# Substitutions in an antibody Fv against a Rhizoctonia solani protein

The starting design was an antibody Fv modelled against a Cyanovirin-N domain-containing protein from Rhizoctonia solani. VH sat mainly on the target's loops, while VL covered both strands and loops. Every structure and outcome here came from computation, and none from experiment.

Target: MRFTTIVTLSFITAAFGAPFAKRQEQLNGNVLFCTERDFAGVCARTPPTDGGCKGLNDIFNRNISSFQIEPEGAFVCVLWSDANCQGSNPGGWIRASIADLSVINFENTASSYQCKSA

Starting design: VH: EVQLVESGGGLVQPGGSLRLSCAASGFEFEHSFMNWVRQAPGKGLEWVGQIMRLYGSWTTHYAESVKGRFTISRDDSKNSLYLQMNSLKTEDTAVYYCARLGGVPPNGFGYWGQGTTVTVSS VL: DIVMTQTPLSLSVTPGQPASISCKSSQSLLRYYGVTYLNWVLQKPGQSPQRLIYEASKRASGVPDRFSGSGSGTDFTLKISRVEAEDVGVYYCMQSFLTATFGQGTKLEIK

This is the structural model for those sequences.
């Protein structure tokens, strides 16, 4: 299964003086994450924000086995074991595709992720 | 190449039991989300159930029509998916498929076996 | 309990002409992160089902571009711009998040 991402609007992240700051915070591209290795199982695709912490919710919380940046090199991301980008991380920034998160000891571990401009 | 091959179908009386098998190859079965889908003669496709990994544990879900009577299991050492069917009814008569219904191409979606036929009749 | 309702249930088309199949879900299929979990599946005569469309509008590998999917929320459409003889079979819409639910199927025949 693949998906087309719909941009989620959030109120009050815009400080006054910025035209809808949520749109300016989004990075170009998507993260793709799936519950199984090799991008199998249930998948989600969504644009991250620059520097913003994003939760892996519901079925994806501590339940992803593959993670990808689309297109490759668009930005970098780090996975976190706990919500709100807390806890442990695998010790590096993901720049491309990891079809098997066990290779960085983070399969079924991540509860949140954070991305930034490369 | 991904292959799914079902077996174990046959003729059984109402109230009986049958165990279906699905042999998988060509992908990493050990961590794969798997489904059973059936098709009664002359009818459409009906989802039967699935086995998935949720929070580090294998979890099963079933259609209401089979809940309590059917059990999905797997044996990763044999790359096999199973459907144990108990208390069979005539309305369980169908071709049974194992399938991978999720993920993104090339590996994670849209693969179906050839099916195995179960006939429940007195 | 998501119910998928297809119309029409049967469709007879002259080769080269367009075909359109509607699918309605009883609940929105727009789920996590804005993903729509709607698929189209074709079962050709005597064959196992095969996936045509995923995420409402994306074609599976090897599916000709005459097939297109559209729609959002609860209302979805599969279109075949020019029907060919090899397109005969039964078309199903399917929601496939955690569980899966199929529509009743639409039988496509050639006149």
């Amino acid at each position: 299964m693949r998906f087309t991402t719909i941009v989620t609007l959030s109120f009050i992240t815009a400080a006054f003086g910025a035209p809808f700051a949520k749109r300016q915070e989004q990075l170009n591209g998507n993260v793709l994450f799936c519950t199984e290795r090799d991008f199998a199982g249930v998948c989600a695709r969504t644009p991250p924000t620059d520097g913003g912490c994003k939760g892996l919710n519901d079925i994806f919380n501590r339940n992803i086995s593959s993670f990808q940046i689309e297109p490759e090199g668009a930005f970098v991301c780090v996975l976190w074991s706990d919500a709100n980008c807390q806890g442990s991380n695998p010790g590096g920034w993901i720049r491309a595709s990891i079809a098997d998160l066990s290779v960085i000891n983070f399969e079924n571990t991540a509860s949140s992720y954070q991305c930034k401009s490369a | 190449e991904v292959q799914l091959v079902e077996s174990g179908g046959g003729l059984v009386q109402p109230g009986g039991s049958l165990r279906l098998s699905c042999a998988a190859s060509g992908f990493e079965f050990e961590h794969s989300f798997m489904n059973w889908v059936r098709q009664a003669p002359g009818k459409g496709l009906e989802w039967v159930g699935q086995i998935m990994r949720l929070y580090g544990s294998w979890t099963t879900h079933y259609a209401e029509s089979v809940k309590g009577r059917f059990t999905i299991s797997r044996d990763d050492s044999k790359n096999s998916l199973y459907l144990q069917m108990n208390s069979l009814k005539t309305e369980d008569t169908a071709v049974y498929y194992c399938a991978r219904l999720g993920g993104v191409p090339p590996n994670g979606f849209g693969y179906w076996g050839q099916g195995t036929t179960v006939t429940v009749s007195s | 309990d998501i119910v998928m309702t297809q119309t029409p249930l049967s469709l007879s088309v002259t080769p080269g002409q367009p075909a359109s199949i509607s699918c309605k879900s009883s609940q929105s299929l727009l789920r996590y992160y804005g993903v729509t979990y709607l698929n189209w599946v074709l079962q050709k005569p005597g064959q196992s089902p095969q996936r045509l469309i995923y995420e409402a509008s994306k074609r599976a590998s090897g599916v000709p571009d005459r097939f297109s999917g559209s729609g959002s929320g609860t209302d979805f459409t599969l279109k075949i711009s020019r029907v060919e003889a090899e397109d005969v079979g039964v078309y199903y819409c399917m929601q496939s998040f955690l569980t899966a639910t199929f529509g009743q199927g639409t039988k496509l025949e050639i006149k």

With each chain numbered sequentially, CDR-H3 lay along the target loop from E36 to G41, and CDR-H1 reached target E36 and R37. CDR-H2 and CDR-L3 converged on target I59. In CDR-L1, VL Y33 rested against target F33, A44, T46 and F60, while CDR-L2 faced target R45. Each mutant was compared with the parent sequence, meaning the best design at that point.

## VH G103N

As far as binding the target went, VH G103N was predicted to be detrimental. In CDR-H3, the glycine had formed a main-chain hydrogen bond with the backbone of target G41. The asparagine mutant could not be placed reliably, so its contacts were unknown. Such a close approach of backbones may have left little room for a side chain, and glycine stayed.

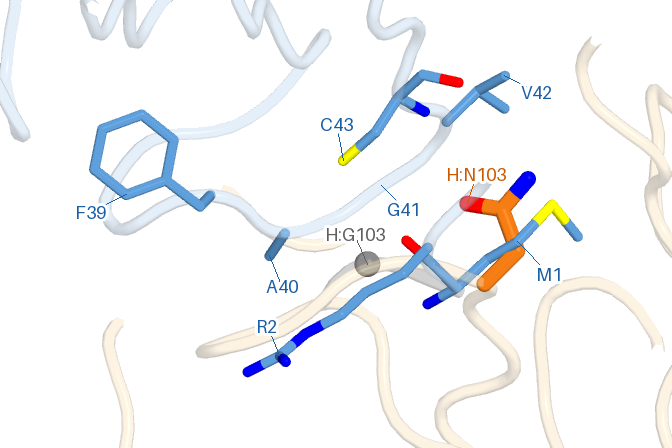
VH G103N overlaid on the parent's pose near target F39 to C43, with the old residue gray, the new one orange and the target blue. Throughout, dashed lines are the polar contacts of just the one model drawn; the text goes by what most predictions agree on, which may be fewer bonds.

## VH R100F

With VH R100F, the complex was expected to form less readily. This CDR-H3 arginine had made a salt bridge with target E36, which an uncharged ring cannot supply. That loss was the likely cause, although the mutant's pose was too uncertain to confirm it. Arginine was retained.

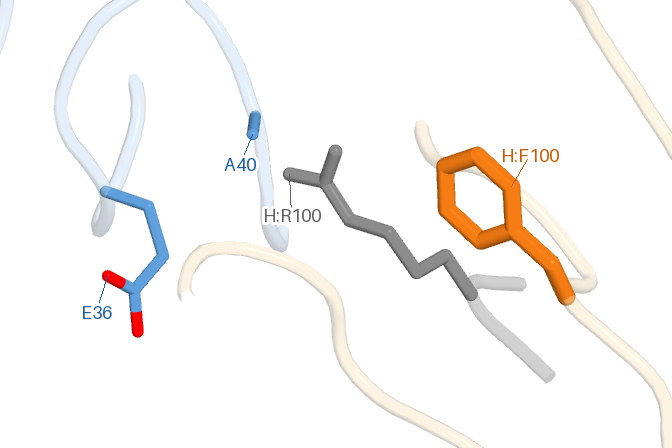
VH R100F with target E36 and A40.

## VH G56R

Modelling suggested that VH G56R greatly enhanced recognition of the target. The glycine, in CDR-H2, had made no consistent contact, whereas arginine reached the backbone of target N108 and formed a hydrogen bond. It also came near the positive charge of target R62, but the reach of a long, flexible polar side chain apparently outweighed any repulsion. This mutant became the parent sequence.

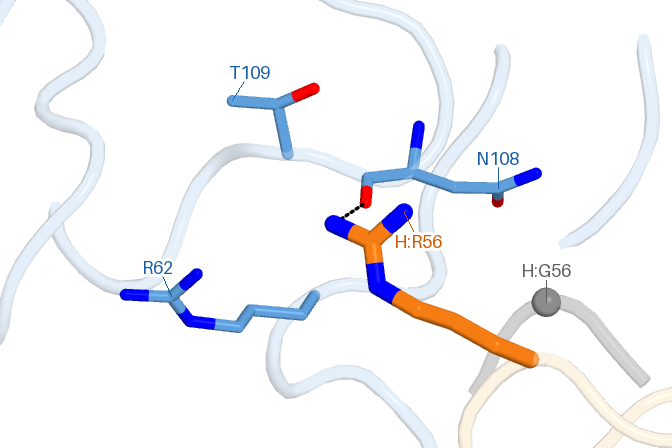
VH G56R with target R62, N108 and T109.

## VL K58R

For predicted binding, VL K58R was beneficial. The CDR-L2 lysine had sat near target R45, and arginine kept that pairing of like charges while also packing against it. Flat guanidinium groups can stack despite their charge, which may explain the gain. In addition, VL V35 met target R45, the backbone of VL Y33 hydrogen-bonded to target T46, and VH F33 touched target V42. The substitution was carried forward.

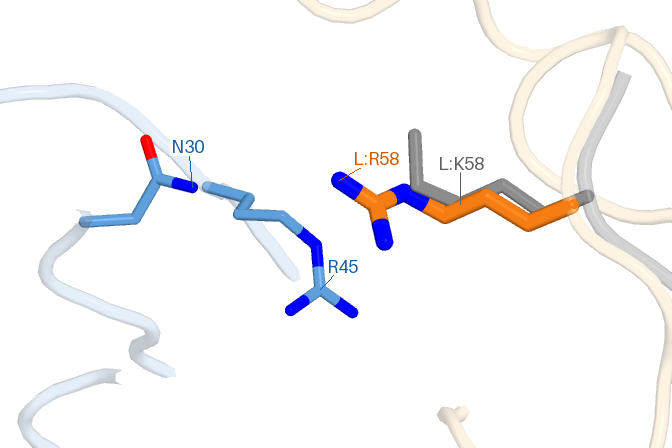
VL K58R with target N30 and R45.

## VL Y54Q

The complex was predicted to form far less readily after VL Y54Q. This framework tyrosine had only grazed target R45, and glutamine made no lasting contact. Packing was also lost between VL V35 and target R45, and between VL Y37 and target C43. The direct contact seemed too small to explain the drop, so the ring may have supported neighbouring binder residues. Tyrosine stayed.

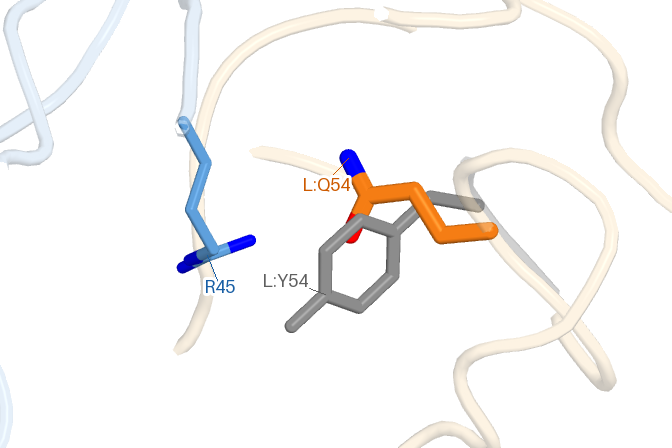
VL Y54Q with target R45.

## VL R58Y

The model indicated that VL R58Y severely hindered recognition. Arginine had lain against target R45, but tyrosine found no stable partner. The contacts of VL V35, VL Y33 and VH F33 that had arrived with arginine disappeared too. A flat side chain alone was apparently insufficient here, and the parent sequence was kept.

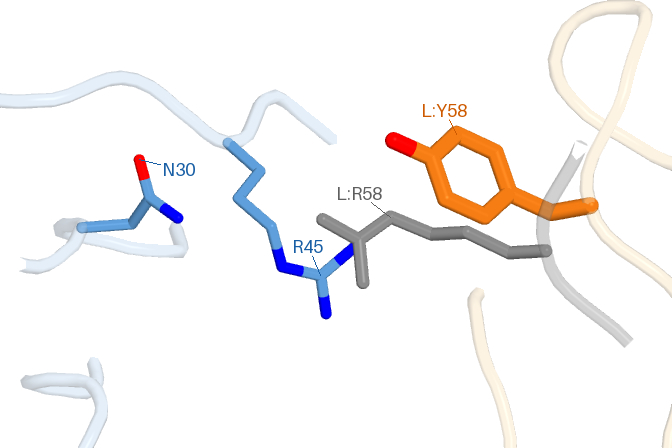
VL R58Y with target N30 and R45.

## VH G103I

Where binding was concerned, VH G103I was predicted to be highly detrimental. The parent's backbone hydrogen bond to target G41 could not be assessed in the mutant, which had no dependable pose. Since polar asparagine and hydrophobic isoleucine both fared worse than glycine, the constraint was probably space or backbone shape. Isoleucine branches close to the main chain, making it awkward on both counts, and it was not adopted.

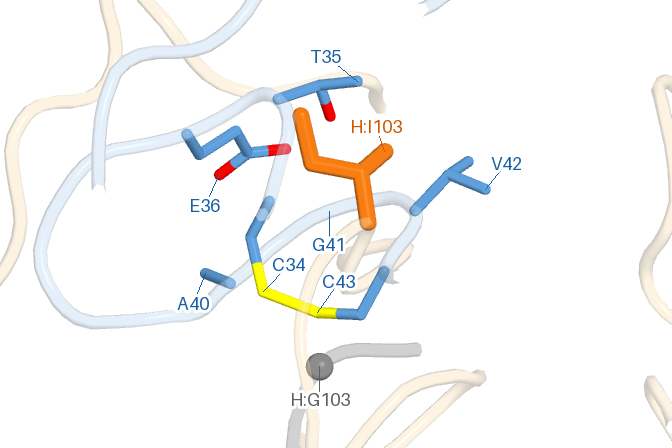
VH G103I overlaid on the parent's pose near target C34 to E36 and A40 to C43.

## VH R56K

With VH R56K, the complex was expected to form about as readily as before. In the parent sequence, arginine lay near target R62 and no longer showed its hydrogen bond to target N108. Lysine only brushed the latter. The tie suggested that length, flexibility or positive charge mattered more than any particular bond. Arginine remained in place.

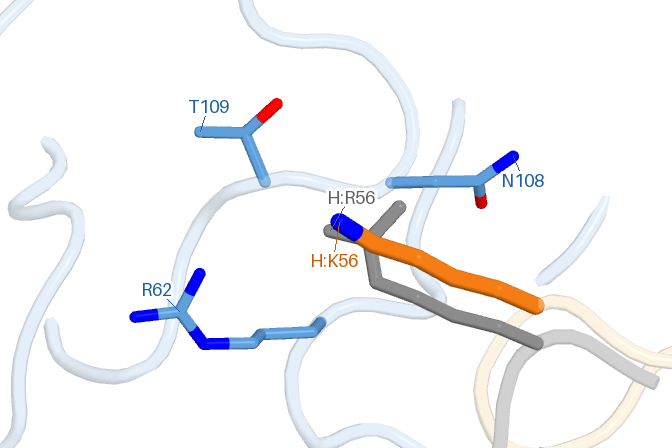
VH R56K with target R62, N108 and T109.

## VL E55Q

Modelling suggested that VL E55Q hindered recognition. The CDR-L2 glutamate had formed a salt bridge with target R45, while glutamine instead hydrogen-bonded to the backbone of target C43. VH M52 gained packing against target I59, but the contacts of VL V35 with target R45, the VL Y33 backbone with target T46, and VH F33 with target V42 were lost. The negative charge plausibly helped target R45 sit beside VL R58, and glutamate was kept.

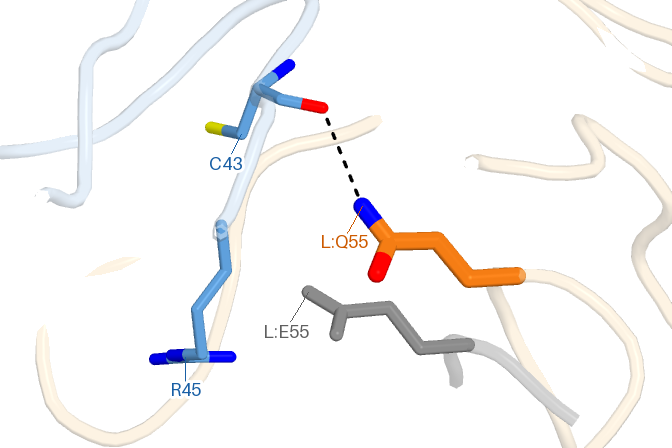
VL E55Q with target C43 and R45.

## VL Y33W

In terms of computed binding, VL Y33W was strongly detrimental. Tryptophan preserved tyrosine's packing against target F33, A44, T46 and F60 and extended it to target K54 and L56. However, the hydrogen bonds to target T46 and to the backbone of target G55 and N57 vanished. Elsewhere, VH M52 met target I59 and VL Y37 lost its packing against target C43. A larger ring seemingly could not make up for the missing polar contacts, so tyrosine stayed.

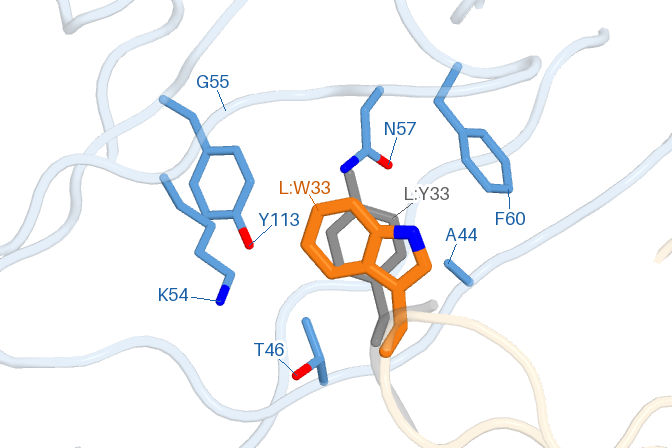
VL Y33W with target A44, T46, K54, G55, N57, F60 and Y113.

## VH N107R

Once the binder carried VH N107R, the complex was predicted to form more readily. The CDR-H3 asparagine had simply rested against target D38, whereas arginine formed a salt bridge with it. Matching another acidic residue on this loop probably accounted for the improvement. VH F33 also gained contact with target I59, although VL Y37 stopped packing against target C43. This mutant became the parent sequence.

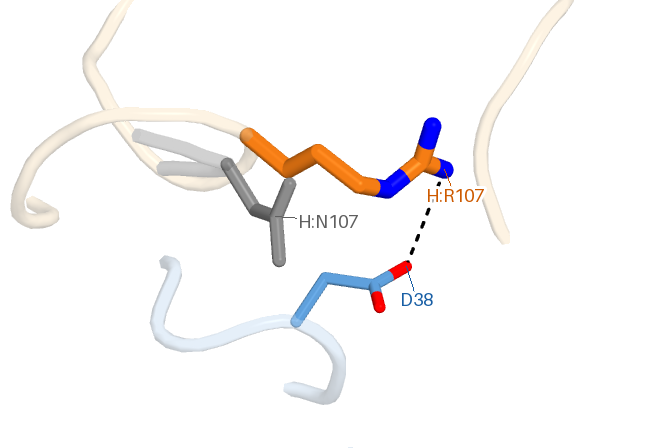
VH N107R with target D38.

## VH R56W

According to the model, VH R56W greatly impaired recognition. Arginine by then lay packed against target R62. Tryptophan settled against target N63 instead, and VH F33 lost contact with target T35 and V42. Given that lysine had been tolerated, the rigid, uncharged ring may have shifted how VH sat. Arginine was retained.

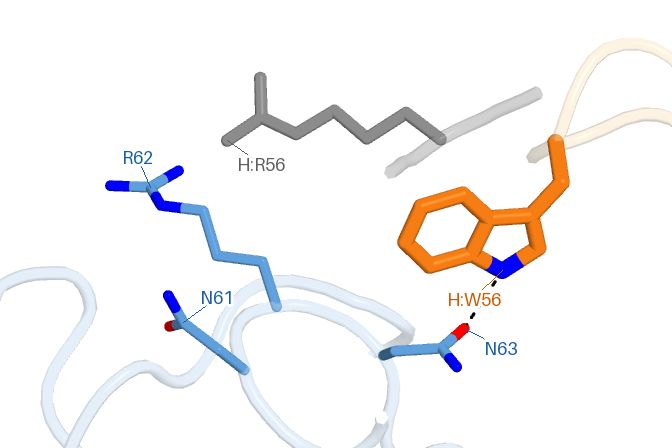
VH R56W near target N61, R62 and N63, with the parent binder overlaid on the mutant's pose.

## VL Y33D

For binding the target, VL Y33D was predicted to be very harmful. Tyrosine had combined broad packing with hydrogen bonds, and no trustworthy pose emerged for aspartate. A short, charged side chain would probably neither cover target F33 and F60 nor reach the backbone of target G55 and N57. Taken with the tryptophan result, this pointed to a need for both ring and hydroxyl. The parent sequence was unchanged.

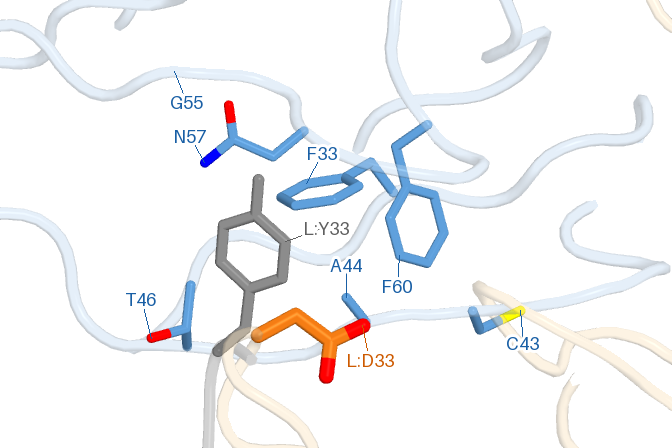
VL Y33D overlaid on the parent's pose near target F33, A44, T46, G55, N57 and F60.

## VL R58G

With VL R58G, the complex was expected to form much less readily. Glycine gave up the packing against target R45, and VH F33 parted from target I59. New contacts of VH H31 with target R37, VH R53 with target N108, and VL Y37 with target V42 did not compensate. Lysine, tyrosine and glycine had all lacked arginine's packing here, which supported its importance. Arginine stayed.

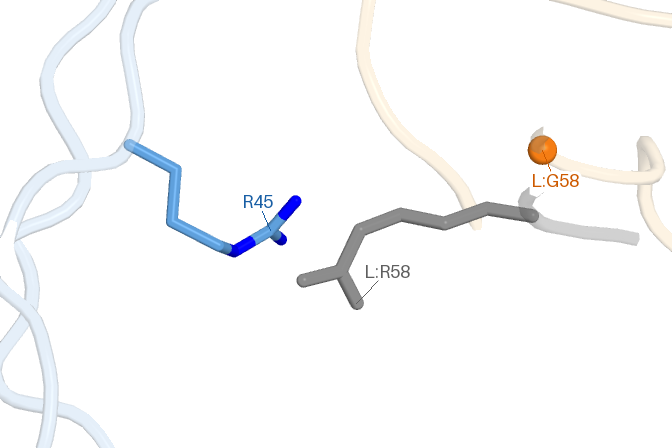
VL R58G with target R45.

## VH G56R/N107R with VL K58R

The best design combined VH G56R/N107R with VL K58R. It ranked far above the starting design, and its interface was predicted with moderate confidence.

Final design: VH: EVQLVESGGGLVQPGGSLRLSCAASGFEFEHSFMNWVRQAPGKGLEWVGQIMRLYRSWTTHYAESVKGRFTISRDDSKNSLYLQMNSLKTEDTAVYYCARLGGVPPRGFGYWGQGTTVTVSS VL: DIVMTQTPLSLSVTPGQPASISCKSSQSLLRYYGVTYLNWVLQKPGQSPQRLIYEASRRASGVPDRFSGSGSGTDFTLKISRVEAEDVGVYYCMQSFLTATFGQGTKLEIK

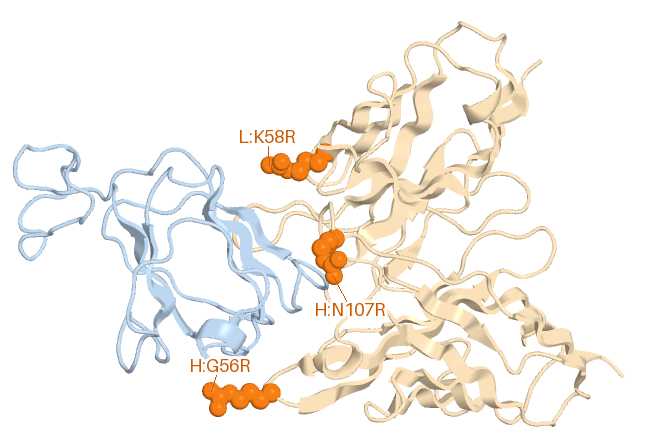
The final complex, with the target pale blue, the binder pale orange and the side chains of VH G56R/N107R and VL K58R as orange spheres.

Along the target's acidic loop, the predictions favored positive partners, VH R100 for target E36 and VH R107 for target D38, with glycine at VH 103 where the backbones met. Around target R45, they favored the negative charge of VL E55, the packing of VL R58 and the ring of VL Y54. VL 33 was best as tyrosine, which offered both packing and hydrogen bonds, and VH 56 suited a long basic residue, either arginine or lysine. VH M52, VH L54, VL F97 and VL L98 gave target I59 hydrophobic cover, although none of them was varied.

The predictions disfavored adding a side chain at VH 103, neutralizing VH R100 or VL E55, exchanging VL Y33 for a larger ring or a short acid, and placing glycine or an aromatic residue at VH 56 or VL 58. A nearby positive charge on the target was not by itself a reason to avoid arginine.